Nanobody variants against a YigZ family protein

The target was a YigZ family protein from an Acholeplasmataceae bacterium, possibly a single domain of it.

Target sequence: MYTIKNAVVTEQIINKSRFITYLFPVATEDEAKAKLEEIRIKHADATHNCYCYIVGDTANIMKFSDDGEPSGTAGVVIYNCLEKNNLTNVLAIVTRYFGGIKLGAGGLVRAYSSSTAMAVEAAEISEIIHYAKVKITCDYSNLGLVEKHLSEYEIVNKTFSQKVEIEFIIPEPLVEDLKAKLIDYTKDSILFEILEIFNSI

Starting nanobody, numbered sequentially along the chain: QVQLAETGGGLVQPGGARTLSCAASESISRFLAMGWYRQAPGKPRELVAEISNDGRANYGDSLKGRFTISRDNAANTVNLQMNNLAPEDTALYYCNALLYRGRGWEDYWGQGTQVTVSS

Predicted starting complex, target first:
Amino acid sequence: MYTIKNAVVTEQIINKSRFITYLFPVATEDEAKAKLEEIRIKHADATHNCYCYIVGDTANIMKFSDDGEPSGTAGVVIYNCLEKNNLTNVLAIVTRYFGGIKLGAGGLVRAYSSSTAMAVEAAEISEIIHYAKVKITCDYSNLGLVEKHLSEYEIVNKTFSQKVEIEFIIPEPLVEDLKAKLIDYTKDSILFEILEIFNSI
Amino acid sequence: QVQLAETGGGLVQPGGARTLSCAASESISRFLAMGWYRQAPGKPRELVAEISNDGRANYGDSLKGRFTISRDNAANTVNLQMNNLAPEDTALYYCNALLYRGRGWEDYWGQGTQVTVSS
Repeated sequence: MYTIKNAVVTEQIINKSRFITYLFPVATEDEAKAKLEEIRIKHADATHNCYCYIVGDTANIMKFSDDGEPSGTAGVVIYNCLEKNNLTNVLAIVTRYFGGIKLGAGGLVRAYSSSTAMAVEAAEISEIIHYAKVKITCDYSNLGLVEKHLSEYEIVNKTFSQKVEIEFIIPEPLVEDLKAKLIDYTKDSILFEILEIFNSI
Repeated sequence: QVQLAETGGGLVQPGGARTLSCAASESISRFLAMGWYRQAPGKPRELVAEISNDGRANYGDSLKGRFTISRDNAANTVNLQMNNLAPEDTALYYCNALLYRGRGWEDYWGQGTQVTVSS
């Protein structure tokens, strides 16, 4: 999954209609709703303020609206653009000022799709990576082997007592492979503990 | 994969009439909209007419009520009646259809049929 680092505003004119697209990074549904309300107030005289937000590490919370456009021509189109780019924690708003030329349903789908795509292309996109903070406890005889297998990862703490304790950060999808390797190579002589799972932002 | 086949193009005199027809390889009841676009040399493609699945028709501004779009569900076609044709109507006319596929709306285009209005 991916998100955007910063808010983006883009604009285009299609057949005299003005389409203004906002992308906002949002962490919660409440944040998305608050930002949406700000834009509705700013563009209260616009013909339509269509939107989609997607929230959650798994994109599990989502809502979109056509805001008076014909059904299926705006909200879901914005959603499909965001979803195709694997985006979450984002609010997209496409504000339309009608310019006097009807676009038809096909033209509307194209306008909302291209408007959203323009904003996404202008955005700084970053990957949402889940990380684990892991502690390995091992005997001094295994320290060299353990450290060899940790060379790619950030070591955040080492404690030298009766045993060695090493705390490090690893991408969560890699945890089980590393655990299996170390158990095999040390003949199950290490303690492997996941202390925390967290996001990089 | 949707295939669209246009028929009815050709040479016509000014003031004449012509009907374009578009046959689809899938039931036209599945599309959000079907319609006609045109592209004259050196100009961008523009909407001519569109008909939605609820029967609502929309027309391009430049047509001035001379064109009528209709849907024939039994024949599985979308037809464009063009009346009082003028040299400015000379263009390549494309059938278009919008279909929801999995995660989004997809456009399908025909090959185009040439309409030429000349004296």

All structures and changes in binding described here were computed predictions, and none was measured at the bench.

1. With E to Q at position 50 in CDR2 and Y to T at position 100 in CDR3, the predicted association of the binder with the target seemed to deteriorate. The edits removed a negative charge and traded an aromatic ring for a small polar side chain. Neither the starting nanobody nor this variant could be placed reliably on the target, so contacts offered no explanation. The starting nanobody remained the parent sequence.

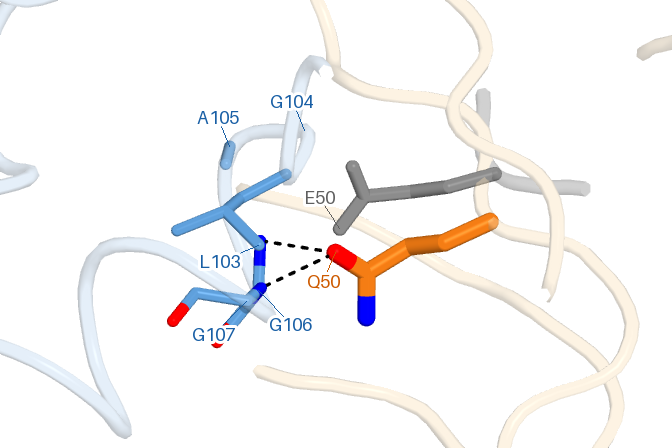
The E to Q edit at binder position 50 near target residues L103 to G107, with the old side chain in gray, the new one in orange and the target in blue. The close-ups each come from a single predicted structure, whose polar contacts are dashed; some don't hold up in repeat predictions, and the text doesn't count them.

2. Adding L to A at position 98 and Y to R at position 100, both in CDR3, was predicted to make binding weaker. One edit shortened a hydrophobic side chain, and the other put a flexible cation in place of a ring. The binding mode was still uncertain, so neither loss could be tied to a contact. Both edits were dropped.

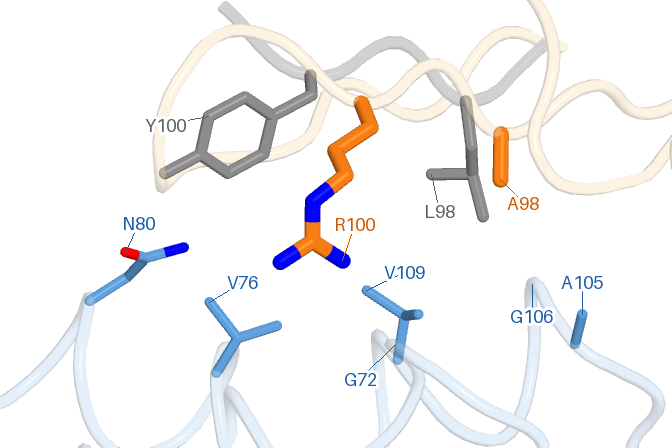
The edits L to A at binder position 98 and Y to R at 100, with target G72, V76, N80, A105, G106 and V109.

3. Once L to A at position 32 (CDR1), E to D at 50 (CDR2), and N to K at 96 and W to F at 105 (both CDR3) were considered, binding was expected to decrease relative to the parent sequence. The variant had smaller side chains at 32, 50 and 105 and a new positive charge at 96. With no dependable placement to inspect, the cause stayed open, and the parent sequence was kept.

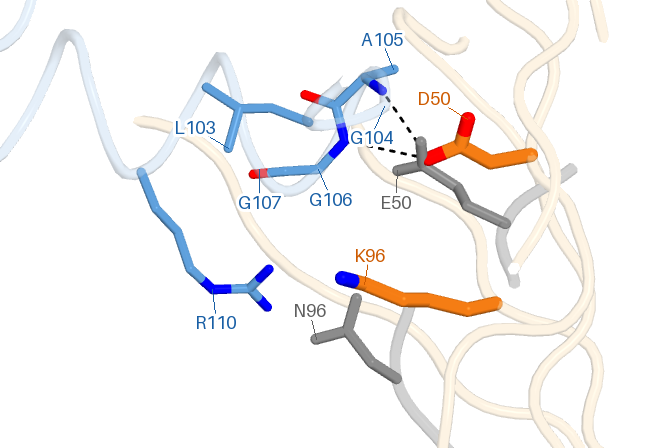
The edits E to D at binder position 50 and N to K at 96, with target L103 to G107 and R110.

4. With L to Y at position 32 in CDR1, plus R to L at 103, W to F at 105 and D to I at 107 in CDR3, the modelled association seemed to worsen. CDR3 became more hydrophobic as two charged residues were removed, but the nanobody still found no well-defined position on the target. The individual effects could not be separated, and the variant was set aside.

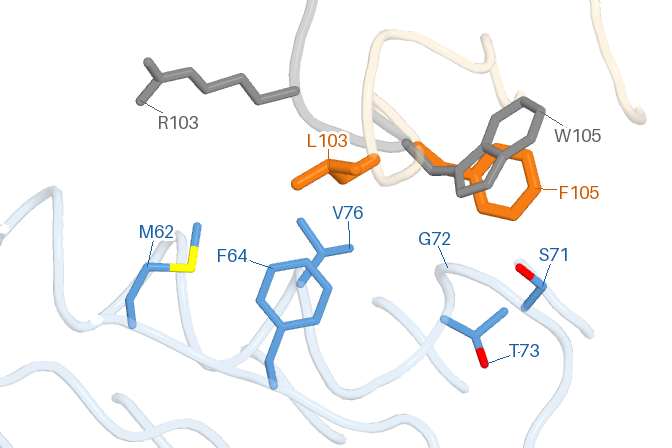
The edits W to F at binder position 105 and R to L at 103, with the old binder laid onto the new pose beside target M62, F64, S71 to T73 and V76.

5. Adding L to Y at position 32 in CDR1 and N to F at position 58 in CDR2 was predicted to make binding tighter. A defined complex emerged where the parent sequence had given none. Binder Y32 hydrogen-bonded to the backbone of target S71 and rested against target A105, while binder F58 lay against the target's loop residues K102 and G104. Tyrosine offers a hydroxyl that leucine lacks, and a flat ring can sit close to a glycine backbone, so both edits plausibly helped. Y32 had not been enough among the other edits of variant 4, and F58 was never tried alone, so the credit went to the pair. This variant became the parent sequence.

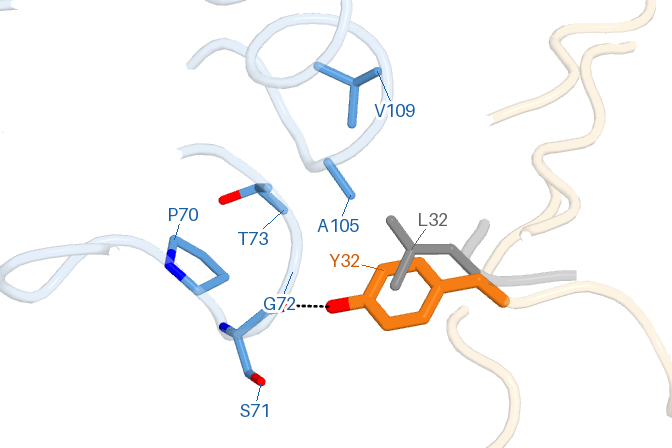
The L to Y edit at binder position 32, with target P70 to T73, A105 and V109.

6. Once R to Y at position 103 in CDR3 was considered, binding was expected to stay about level with the parent sequence. Binder R103 had leaned on and hydrogen-bonded to target Y79, and its backbone had hydrogen-bonded to target N80. The tyrosine only grazed N80. Losing those contacts cost little, which suggested that they were dispensable, although the contacts themselves did not show why. The edit was not retained.

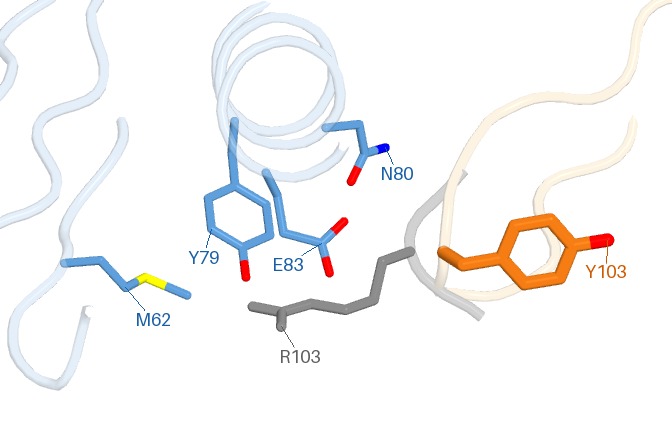
The R to Y edit at binder position 103, with target M62, Y79, N80 and E83.

7. With L to T at position 98 and G to V at position 104, both in CDR3, the predicted association seemed to deteriorate sharply. Binder L98 had covered A105 and G106 at the start of a target helix, whereas binder G104 had merely brushed target N80. The variant lost its defined placement. Threonine may have been too short and polar to cover that helix, or the branched valine may have restricted the loop's shape. The parent sequence was unchanged.

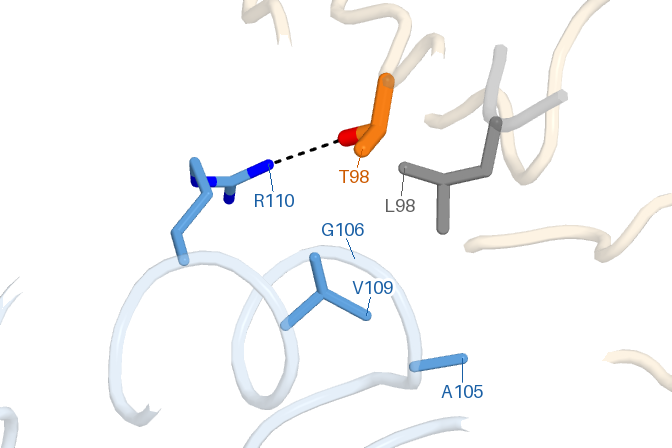
The L to T edit at binder position 98, with target A105, G106, V109 and R110.

8. Adding E to Y at position 50 and F to H at position 58, both in CDR2, was predicted to make binding much weaker. Binder E50 had sat against target G104 and A105 and hydrogen-bonded to the backbone of A105 and G106. Backbone NH groups at the start of a helix have no partners within it, which makes a carboxylate a natural cap. Tyrosine lacked that charge and was bulkier, while histidine offered a smaller, more polar ring where F58 had met target K102 and G104. Either change could have explained why the complex became uncertain, and neither was kept.

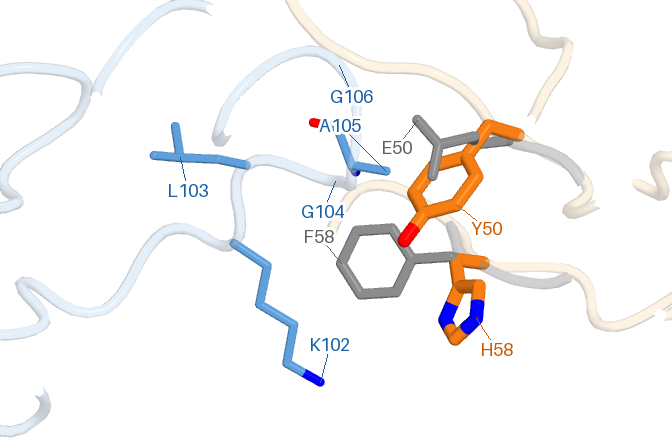
The edits E to Y at binder position 50 and F to H at 58, with the variant laid onto the earlier pose beside target K102 to G106.

9. Once R to Y at position 103 and G to D at position 104 were considered together in CDR3, binding was expected to increase relative to the parent sequence. Binder Y103 gave up the arginine's hydrogen bonds but settled against a largely hydrophobic patch of target M62, F64, V76 and Y79. Binder D104 turned the glycine's glancing contact with target N80 into a hydrogen bond, despite lying near the like charge of target E83. Binder Y100 also gained a hydrogen bond to the backbone of target G72. Since Y103 alone had been neutral in variant 6, the aspartate appeared to make the difference, perhaps by holding the loop where the ring could reach that patch. Both edits entered the parent sequence.

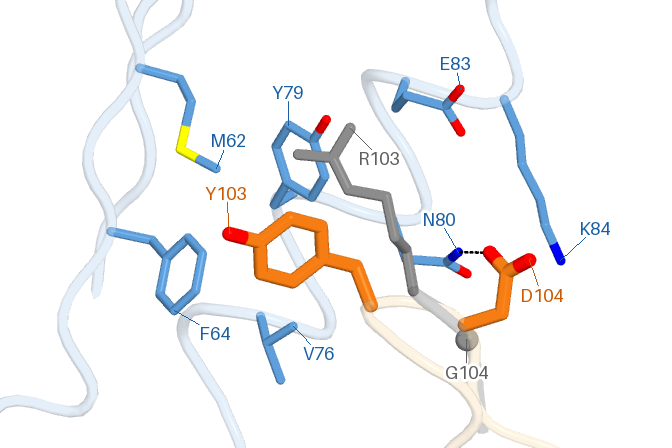
The edits R to Y at binder position 103 and G to D at 104, with target M62, F64, V76, Y79, N80, E83 and K84.

10. With Y to F at position 32 in CDR1, plus L to W at 98, Y to D at 103 and W to R at 105 in CDR3, the modelled association seemed to fall steeply. No trustworthy complex remained. Phenylalanine lacked the hydroxyl that could bond to the backbone of target S71, and tryptophan may have crowded the spot where binder L98 met target V109. Charged side chains also replaced the ring of binder Y103 on its hydrophobic patch and that of binder W105 against target N80, V109 and S113. Any of these could have contributed, and all were discarded.

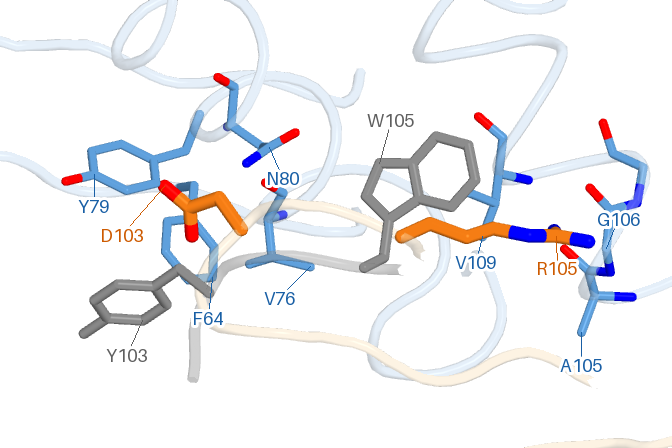
The edits Y to D at binder position 103 and W to R at 105, with the variant laid onto the earlier pose beside target F64, V76, Y79, N80, A105 to G107 and V109.

11. Adding A to I at position 33 in CDR1 was predicted to make binding tighter. The alanine had only just reached target A105, whereas the isoleucine pressed against it. Neighbouring binder Y32 let go of target T73 and A105 and came to rest on G72. As a single edit, this gain belonged to I33, probably because the larger nonpolar side chain filled spare room beside a small target residue. It was carried forward.

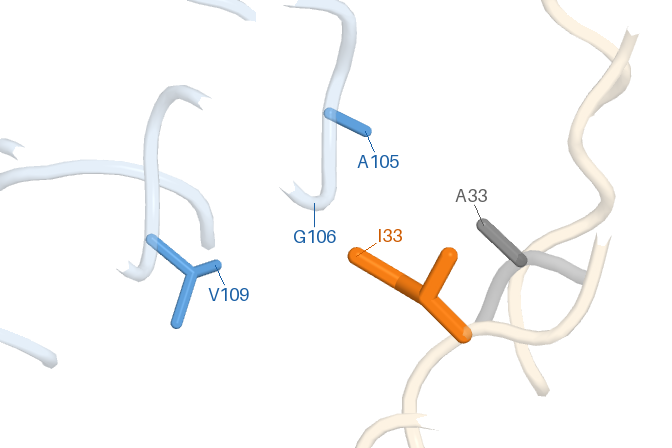
The A to I edit at binder position 33, with target A105, G106 and V109.

12. Once S to T at position 52 and G to D at 55 in CDR2 were considered along with R to V at 101 and W to P at 105 in CDR3, binding was expected to increase relative to the parent sequence. Positions 52, 55 and 101 had no lasting contact with the target before or after. Binder W105 had by now touched only target V109, and the proline met both V109 and S113. Elsewhere in CDR3, Y103 gained contact with target N80, D104 with target K84, and D107 with target R110. Proline restricts the backbone and may have steadied the loop against the target's helices, though its share was not isolated. All four edits joined the parent sequence.

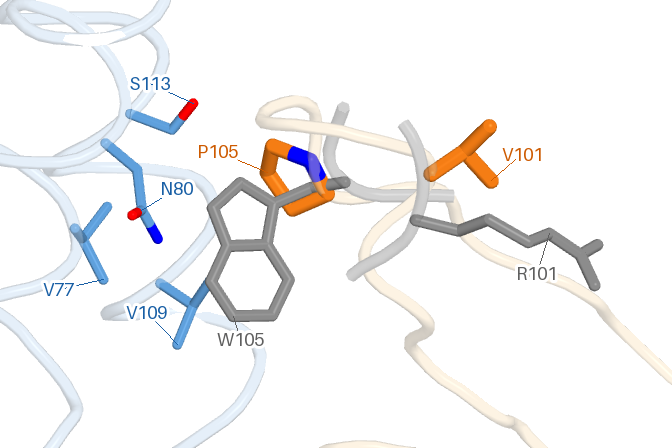
The edits W to P at binder position 105 and R to V at 101, with target V77, N80, V109 and S113.

13. With Y to H at position 103 and D to R at position 107, both in CDR3, the predicted association seemed to deteriorate markedly. Binder Y103 had lain along target N80, E83 and K84, and binder D107 had formed a salt bridge with target R110. The variant could no longer be positioned with confidence. Reversing the charge opposite R110 was a likely cause, but the smaller ring at 103 may also have mattered. The parent sequence stood.

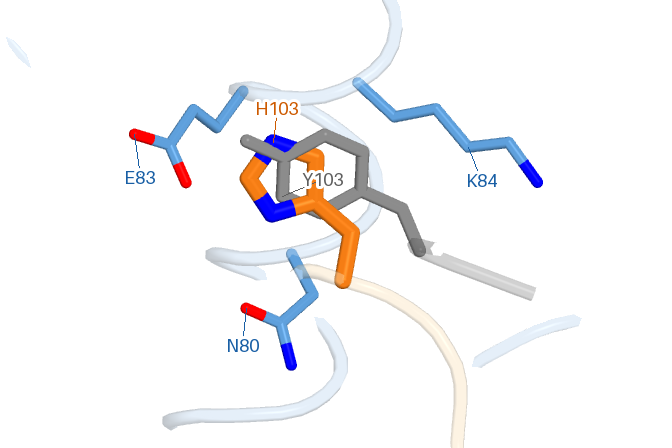
The Y to H edit at binder position 103, with target N80, E83 and K84.

14. Adding E to Y at position 50 and R to S at position 56, both in CDR2, was predicted to make binding far weaker. Binder E50 had still capped the target helix at A105 and G106, and binder R56 had lain against target S71 and hydrogen-bonded to its backbone. Serine was probably too short to do the same, and the binding mode again became unclear. The Y50 shared with variant 8 pointed toward the lost cap, although a second edit accompanied it both times. Neither edit was adopted.

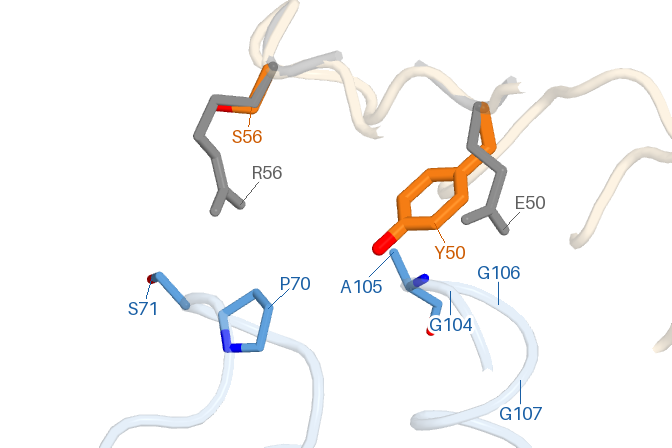
The edits E to Y at binder position 50 and R to S at 56, with the variant laid onto the earlier pose beside target P70, S71 and G104 to G107.

15. Once S to L at position 29 in CDR1 was considered, binding was expected to stay roughly level with the parent sequence. Neither side chain made persistent contact with the target, so the added hydrophobic surface presumably had nothing to engage. The edit was left out.

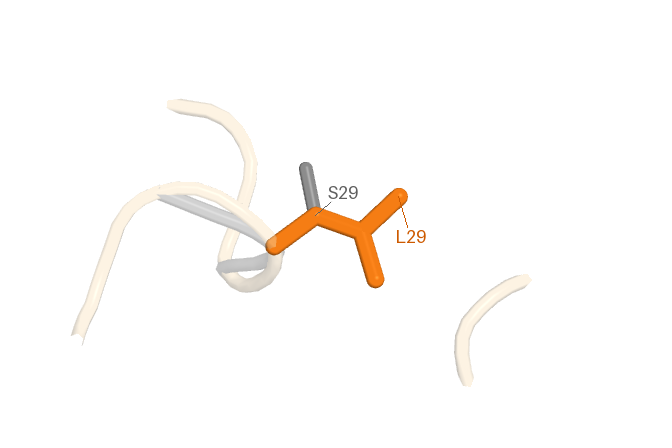
The S to L edit at binder position 29, with no target residue near enough to be drawn.

Variant 12 was the best overall, with a confidently modelled interface and far better predicted binding than the start. It carried Y32, I33, T52, D55, F58, V101, Y103, D104 and P105.

Final sequence: QVQLAETGGGLVQPGGARTLSCAASESISRFYIMGWYRQAPGKPRELVAEITNDDRAFYGDSLKGRFTISRDNAANTVNLQMNNLAPEDTALYYCNALLYVGYDPEDYWGQGTQVTVSS

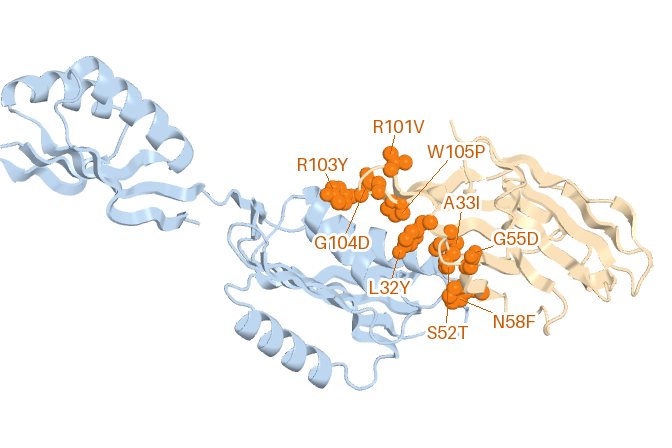
The whole final complex, with the target in pale blue, the binder in pale orange and the side chains that differ from the start as orange spheres.

The predictions favored a binder that enclosed the start of the target helix at A105 and G106. Binder E50 supplied a carboxylate for its exposed backbone, nonpolar I33 and aromatic F58 covered A105, and medium-sized, hydrophobic L98 covered G106, V109 and R110. At the nearby target loop, the models favored hydrogen-bonding side chains with reach: binder Y32 bonded to the backbone of G72 and binder R56 to that of S71, while F58 lay against P70.

The target's basic residues were met by acids in the final model, with binder D107 opposite R110, D104 opposite K84 and framework D61 opposite K102. Binder N96 and framework Y37 also hydrogen-bonded to R110. Rings completed the CDR3 surface, with Y100 on target N80, Y103 along N80, E83 and K84, and P105 on V109 and S113.

The predictions disfavored variants that replaced E50, even with Q or D, changed L98 to something smaller, more polar or bulkier, removed the ring at 100, or set a positive charge opposite target R110. Those edits always came with others, so the warnings remained inferences. Extra hydrophobic bulk was predicted to help where it reached the target, as at binder position 33, and to do little where it did not, as at 29.